# Designing a minibinder against MutS

How does a small protein hold a surface where oily and aromatic side chains lie among amides, hydroxyls and acids? It has to cover the nonpolar patches while giving the polar groups partners to replace the water they lose. Here that surface belongs to the DNA mismatch repair protein MutS from Mycoplasmatota, represented by what may be a single domain. All structures and effects described here come from computation, not from experiment.

Target sequence: MPSLSKGVLMGFQIDLHGKDSIEATAVVENALFSLESSDLYDYVDIVVGNGQGIIRHVALEIIEEQNFSYDFPNPRQAMIRVYKK

Starting binder, 93 residues: MRDEEEIILYFIRTFFPFLIRDADRLLDLHPDIDAEELRSILEKQFERRYRFLLRRFDDDEEREDVRNEFRRFEREVMREIMEELARRRRRRD

Computed backbone of the complex, before any changes:
């Protein structure tokens, strides 16, 4: 019997490409807030540009500080998937 | 103080796309939602973001200043969101 659609996760994506630390902080905090404040989404994918190690670090610090679970669905870690608590 | 003001401004500037996306999704799920109910939901999201911003300030006077700025912004942004959603609903007819 095919198992259809049970546990299908709904998500959205934000893109930190080209943002500085202030902008990235604001976008990430808004995204995590949307994730937690509604029943619309199960996760958010945060896209970080190549060569944006500082911005990736900023995003991860915020995610960890607020105790969110996350993983890296992309082997190159260009995307951080953050799950609703 | 100037750096924190910049963070607040950027936080507010990035608010609009997230609220529009959430409101649009709510309209997809609840096409008959009335404007007052939608406003109530969005006001709750503003209130929760407001509380998040206040964690950056310890002083009561600073918190009062942030409150005044945020409430003014909330009224302006809410008006724009409700107008944008009304425009989107007319285009679906």
């Amino acid at each position: 019997m095919p198992s259809l659609s049970k546990g299908v996760l709904m998500g959205f994506q934000i893109d930190l490409h080209g943002k500085d630390s202030i902008e990235a902080t604001a976008v990430v905090e808004n995204a995590l807030f949307s994730l937690e404040s509604s029943d619309l989404y199960d996760y958010v994918d945060i896209v970080v540009g190549n060569g944006q190690g500082i911005i990736r670090h900023v995003a991860l610090e915020i995610i960890e500080e607020q105790n969110f679970s996350y993983d890296f669905p992309n082997p190159r870690q260009a995307m951080i998937r953050v799950y609703k608590k | 103080m100037r750096d924190e003001e910049e963070i607040i401004l950027y936080f507010i500037r990035t608010f609009f796309p997230f609220l529009i996306r959430d409101a649009d999704r709510l309209l997809d799920l609840h096409p008959d939602i009335d404007a007052e109910e939608l406003r109530s939901i969005l006001e709750k999201q503003f209130e929760r973001r407001y509380r998040f911003l206040l964690r950056r300030f310890d002083d009561d006077e600073e918190r009062e200043d942030v409150r005044n700025e945020f409430r003014r912004f909330e009224r302006e942004v809410m008006r724009e969101i409700m107008e944008e959603l009304a425009r989107r609903r007319r285009r679906r007819d």

The binder's first two helices face a target helix running from I22 to S37, a strand carrying F12 and I14, and a loop carrying L40 and Y41. Each step modifies the best design so far and is compared with it.

## Step 1: Y10->M

Binder Y10, in the first helix, rests against target I22 and E23. Does Y10->M give the target a stronger predicted partner?

Prediction: No, an equivalent one. The variant cannot be placed reliably on the target, so contacts cannot explain the tie. The starting design stays.

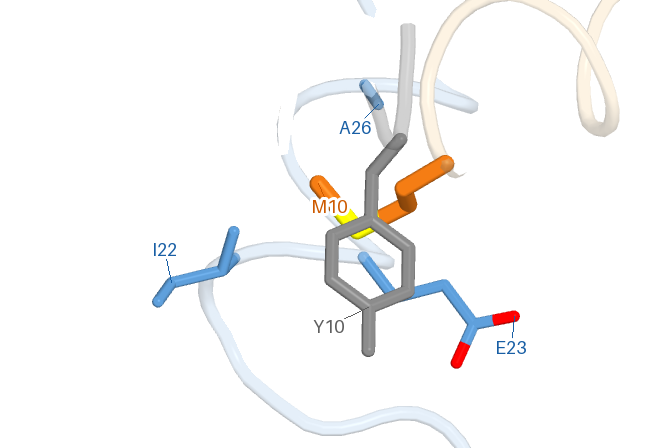
Y10->M near target I22, E23 and A26, with the old side chain gray, the new one orange and target residues blue, as in all close-ups. The close-ups each come from a single predicted structure, whose polar contacts are dashed; the discussion ignores those that don't recur across predictions.

## Step 2: Y10->H + F15->E

Binder Y10 touches target I22 and E23, while F15, further along the same helix, only grazes target N30. What is the expected binding outcome of Y10->H + F15->E?

Prediction: Likely impaired. No dependable bound arrangement emerges. Making both positions more polar may weaken the helix's nonpolar face, but their effects cannot be separated. Neither replacement is kept.

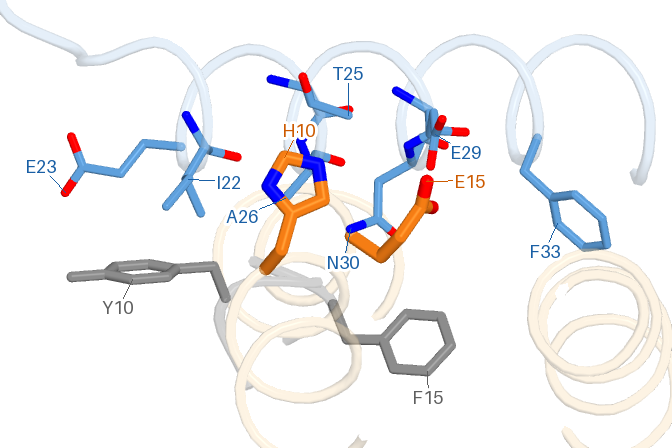
Y10->H + F15->E laid onto the earlier design's pose, near target I22, E23, T25, A26, E29, N30 and F33.

## Step 3: F11->Y

Binder F11, in the first helix, touches target N30 and forms a backbone hydrogen bond with it. Does F11->Y tend to improve or spoil modelled binding?

Prediction: It tends to improve it greatly. Y11 lies against target A26 and hydrogen-bonds to E29. Tyrosine probably suits this spot because its ring covers a small nonpolar residue while its hydroxyl serves the neighboring acid. Binder R2 also gains salt bridges to target D20 and E23, although binder Y10 leaves I22 and R49 loses a hydrogen bond to N30. F11->Y is carried forward.

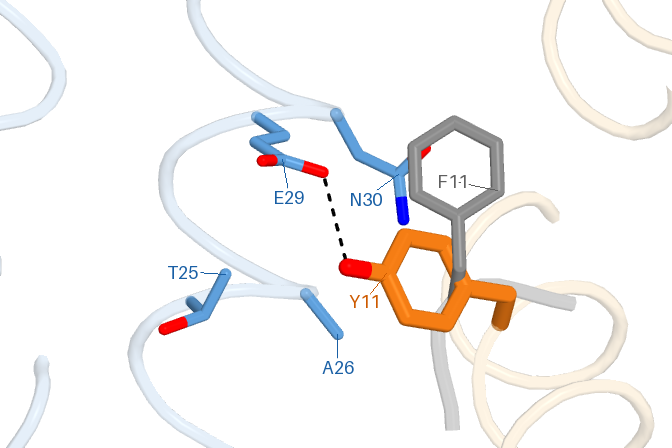
F11->Y beside target T25, A26, E29 and N30.

## Step 4: F15->E + R21->N

Binder F15 now contacts target N30. Binder R21, also in the first helix, touches target F12 and Y41 and hydrogen-bonds to S34 and Y41. Does F15->E + R21->N make a stronger predicted partner?

Prediction: No, a much weaker one. The binder's position becomes uncertain. Asparagine is probably too short to span arginine's partners, and glutamate brings negative charge toward an acidic helix. Either could be responsible, and both are dropped.

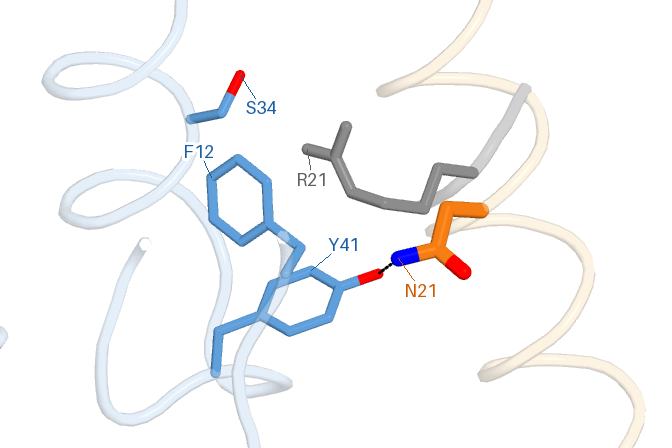
The R21->N replacement near target F12, S34 and Y41.

## Step 5: Q45->V

Binder Q45, in the second helix, makes only glancing contact with target S37 and S38. How is binding expected to respond to Q45->V?

Prediction: Likely improved. V45 settles against target F33 and S37, and a compact nonpolar group plausibly suits that exposed ring better than a flexible amide. Binder F15 also shifts from target N30 to F33, and Y10 reaches V27, while binder D22 and R48 lose hydrogen bonds to Y41 and S37 respectively. Q45->V is kept.

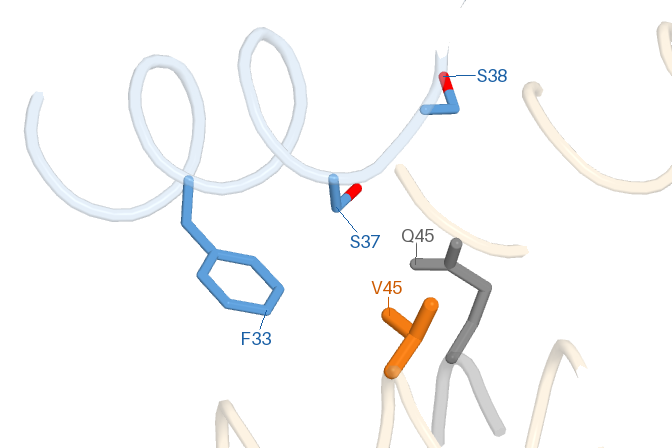
Q45->V beside target F33, S37 and S38.

## Step 6: R25->D

Binder R25, in the first helix, leans on target L40. Does R25->D tend to help or harm modelled binding?

Prediction: It tends to harm it severely. D25 still touches L40 and adds a hydrogen bond to target Y41, but binder L26 loses L40. Placing an acid by a loop that already carries target D39 may cost more than the new bond returns. R25 stays.

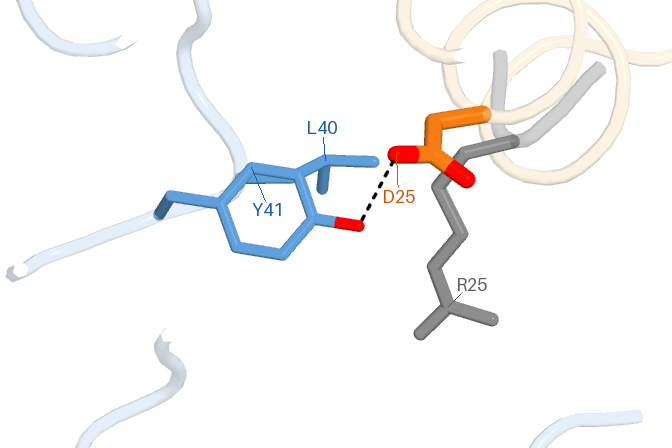
R25->D beside target L40 and Y41.

## Step 7: D22->L

Binder D22, in the first helix, hydrogen-bonds to target S34 and touches L40. Does the target gain a stronger predicted partner from D22->L?

Prediction: No, a far weaker one, with no trustworthy pose. Leucine might seem a match for L40, but it cannot accept hydrogen bonds from the surrounding hydroxyls, which probably matters more. D22 stays.

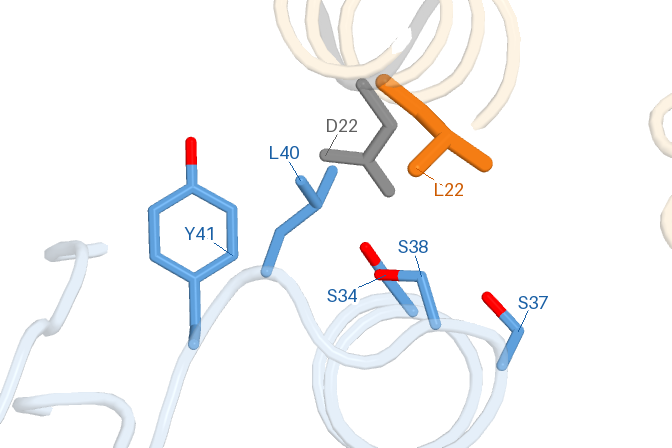
D22->L laid onto the earlier design's pose, near target S34, S37, S38, L40 and Y41.

## Step 8: R56->Y

Binder R56, in the second helix, forms a salt bridge with target E29. What binding outcome is expected from R56->Y?

Prediction: Likely much impaired. The model no longer settles on a clear complex. Tyrosine can hydrogen-bond to an acid, as binder Y11 does, but cannot balance its charge, which is presumably what this position contributes. The replacement is discarded.

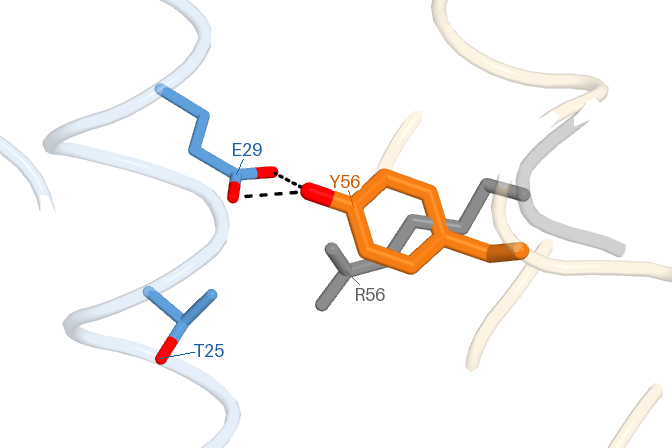
R56->Y near target T25 and E29.

## Step 9: R48->Y

Binder R48, in the second helix, lies against target F33. Does R48->Y tend to improve or spoil computed binding?

Prediction: It tends to spoil it badly. Y48 still touches F33, and binder V45 loses target S37. So small a change in contacts does not explain the drop, though losing a positive charge near an aromatic ring and an acidic surface may contribute. R48 stays.

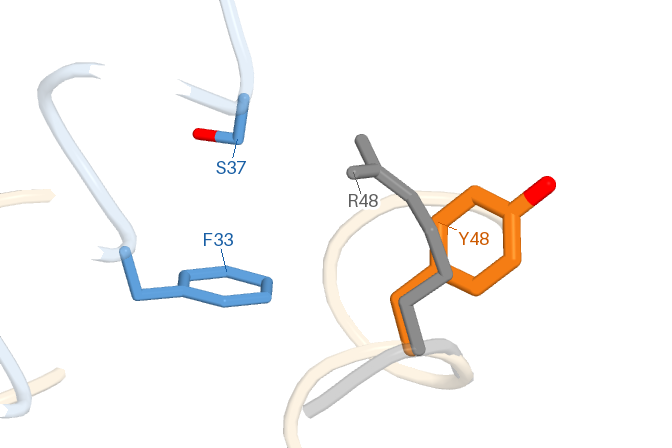
R48->Y beside target F33 and S37.

## Step 10: R49->P

Binder R49, within the second helix, hydrogen-bonds to target N30 and touches F33. Does R49->P yield a stronger predicted partner?

Prediction: No, a much weaker one, whose placement is unresolved. Proline lacks the backbone NH that a helix needs and has no side-chain donor for N30, so it probably disturbs both fold and interface. It is not kept.

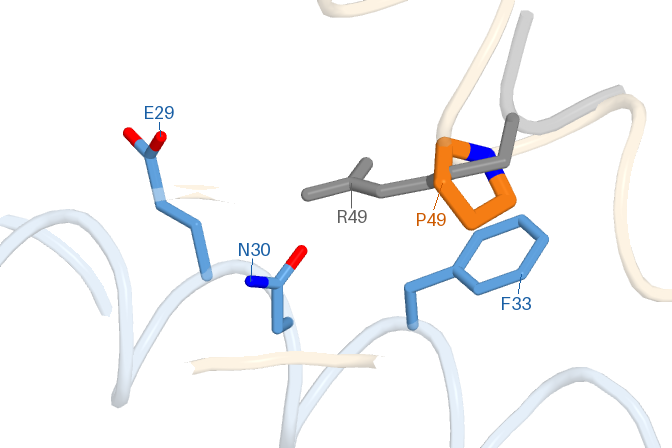
R49->P laid onto the earlier design's pose, near target E29, N30 and F33.

## Step 11: P17->A + L26->R

In the binder's first helix, P17 has no lasting contact with the target, and L26 touches target L40. What is P17->A + L26->R expected to do to binding?

Prediction: Likely improve it. A17 also makes no persistent contact, while R26 hydrogen-bonds to the backbone of target S38. Binder D22 regains its bond to target Y41 and Y11 touches N30, though some contacts fade, including that of binder V45 with S37. Alanine may steady the helix and arginine may suit the acidic loop, but neither is tested alone. Both are carried forward.

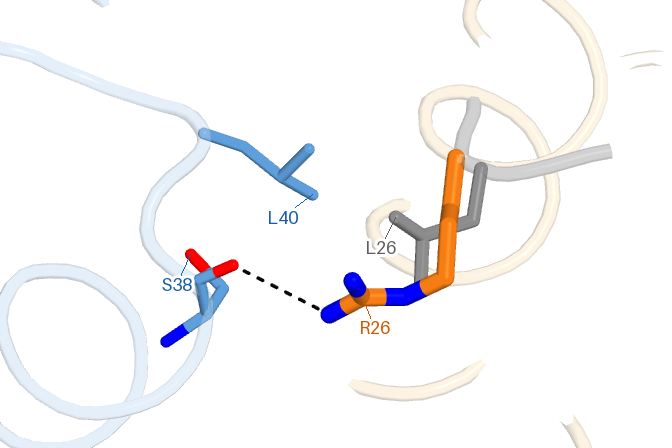
The L26->R replacement beside target S38 and L40.

## Step 12: R25->D

Binder R25 still rests on target L40, now with R26 as its neighbor. In this setting, does R25->D tend to improve or spoil modelled binding?

Prediction: It tends to spoil it greatly. D25 moves to target M10 and Y41, hydrogen-bonding to the latter. Binder R26 gains a salt bridge to target D39, but binder D22 gives up S34 and L40 while bonding to S38. The repeated loss suggests that aspartate's charge or short reach fits poorly here. R25 is retained.

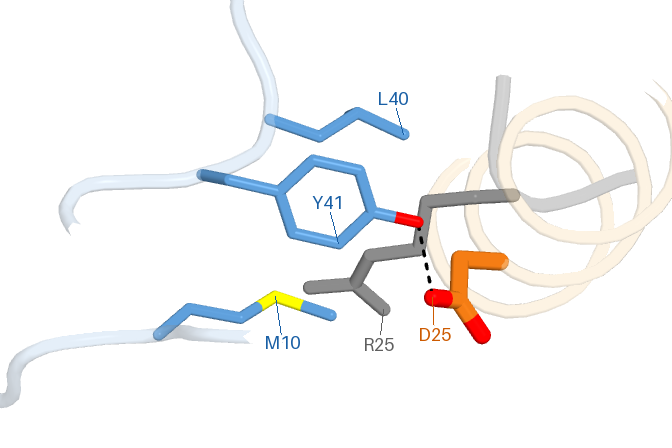
R25->D beside target M10, L40 and Y41.

## Step 13: D22->E

Binder D22 now hydrogen-bonds to target S34 and Y41 and also touches S38 and L40. Does D22->E offer the target a stronger predicted partner?

Prediction: No, a far weaker one. E22 bonds to S38 and touches L40, but misses S34 and Y41. Binder R21 also loses target F12, while R26 trades S38 for D39 and L40. The charge is unchanged, so the extra methylene probably misplaces the carboxylate. Together with the leucine result, this suggests a need for a short polar group. D22 stays.

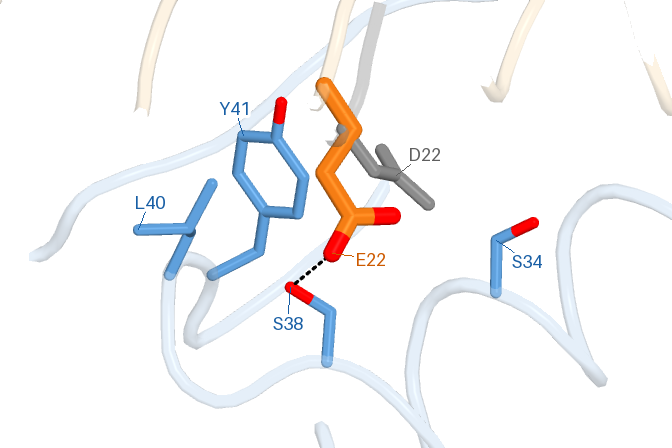
D22->E among target S34, S38, L40 and Y41.

## Step 14: R21->D

Binder R21 reaches target F12 on the strand. What is the expected effect of R21->D on binding?

Prediction: Likely much impaired. D21 keeps no consistent contact with the target, and neighboring binder D22 loses target S34 and L40 while bonding to S38. Aspartate is probably too short to reach the strand, and it also reverses the charge. R21 is retained.

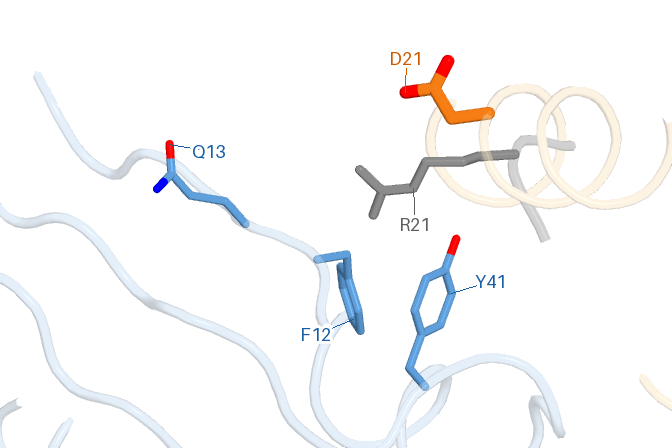
R21->D near target F12, Q13 and Y41.

## Step 15: F18->L + R49->Y

Binder F18, in the first helix, sits between the target's strand and helix, touching F12, I14, V27, N30 and A31. Binder R49 hydrogen-bonds to target N30 and the E29 backbone, and touches F33. Does F18->L + R49->Y tend to improve or spoil modelled binding?

Prediction: It tends to improve it. L18 keeps the old partners except V27. Y49 still bonds to N30 and lies against both N30 and F33. Binder R21 moves from target F12 to bond with the Q13 backbone, and R26 pairs with D39 and touches L40, while D22 loses S34.

Leucine may fit the groove more comfortably, and tyrosine offers a ring and a donor while remaining compatible with a helix. The gain cannot be assigned to either alone, and both are kept.

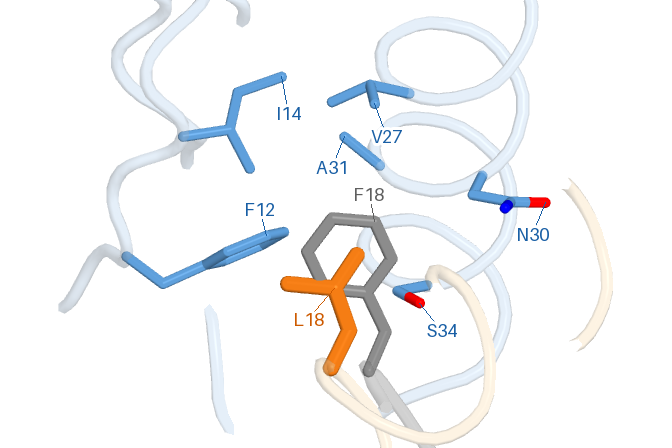
The F18->L replacement among target F12, I14, V27, N30, A31 and S34.

## Step 16: L18->I

Binder L18 touches target F12, I14, N30 and A31. Does L18->I make a stronger predicted partner?

Prediction: No, an equivalent one. I18 loses I14 but keeps the rest, suggesting that the groove accepts either branching pattern in a nonpolar side chain of this size. L18 stays.

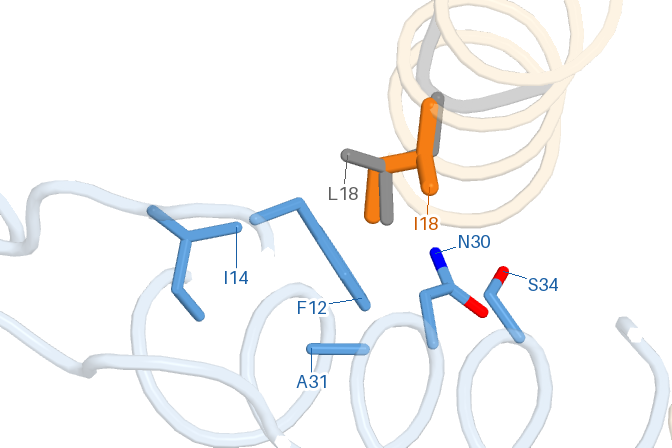
L18->I among target F12, I14, N30, A31 and S34.

## Step 17: R25->H + R26->G

Binder R25 and R26 both touch target L40, and R26 forms a salt bridge with target D39. What binding outcome is expected from R25->H + R26->G?

Prediction: Likely comparable. H25 lies against L40 and Y41, while G26 only brushes L40. Binder D22 trades its packing against target Y41 for S34 and L40, V45 regains S37, and F52 loses F33. These shifts may offset the missing salt bridge, so neither arginine looks indispensable. The best design so far is unchanged.

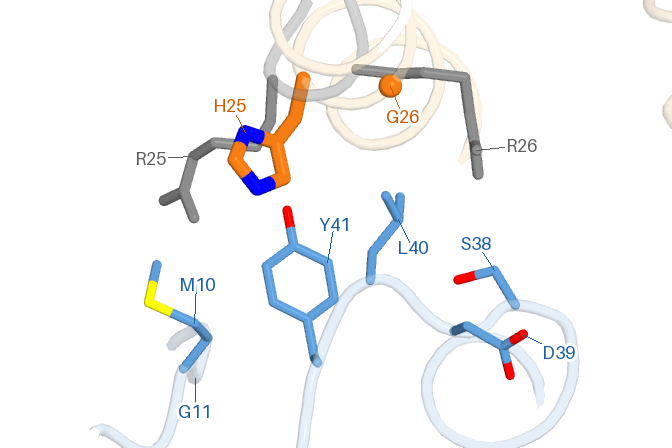
R25->H + R26->G near target M10, G11, S38, D39, L40 and Y41.

## The resulting design

The best design overall comes from step 15 and carries F11->Y + P17->A + F18->L + L26->R + Q45->V + R49->Y. It is predicted to bind far better than the starting design, and its interface is modelled with confidence.

Final sequence: MRDEEEIILYYIRTFFALLIRDADRRLDLHPDIDAEELRSILEKVFERYYRFLLRRFDDDEEREDVRNEFRRFEREVMREIMEELARRRRRRD

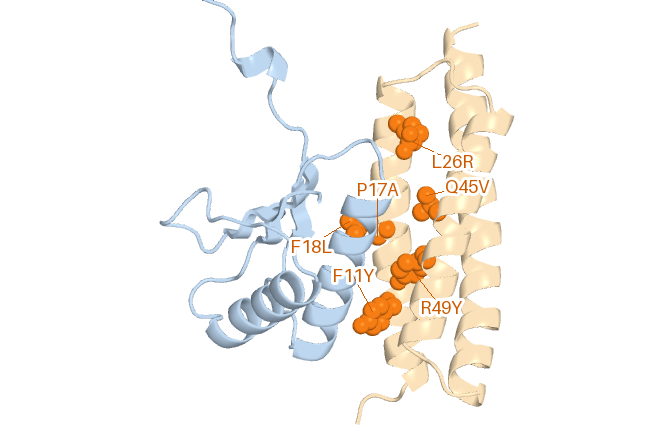
The whole final complex, with the target pale blue, the binder pale orange and side chains that differ from the start as orange spheres.

## What this target wants from a binder

Along the target helix, the predictions favor nonpolar surface combined with well-placed donors. Tyrosine at binder position 11 covers target A26 and bonds to E29, while arginine at 56 balances that acid's charge. Binder T14 and Y49 bond to target N30, and binder F15, R48, Y49 and F52 surround target F33. Valine is favored over glutamine at 45, although its contacts do not persist in the final model.

Toward the strand, binder position 18 takes a nonpolar side chain, with leucine and isoleucine about equal, and position 21 appears to need arginine's reach. At the loop, the predictions favor aspartate at binder position 22, with arginines at 25 and 26 beside target L40, though histidine and glycine together are tolerated in their place.

The predictions argue against aspartate at binder positions 21 and 25, leucine or glutamate at 22, tyrosine at 48 and 56, and proline at 49. Glutamate at 15 is also suspect, though it appears only alongside other replacements. Overall, they favor covering the target's nonpolar patches while keeping positive charge near its acids, and they show that a new hydrogen bond does not by itself make a better design.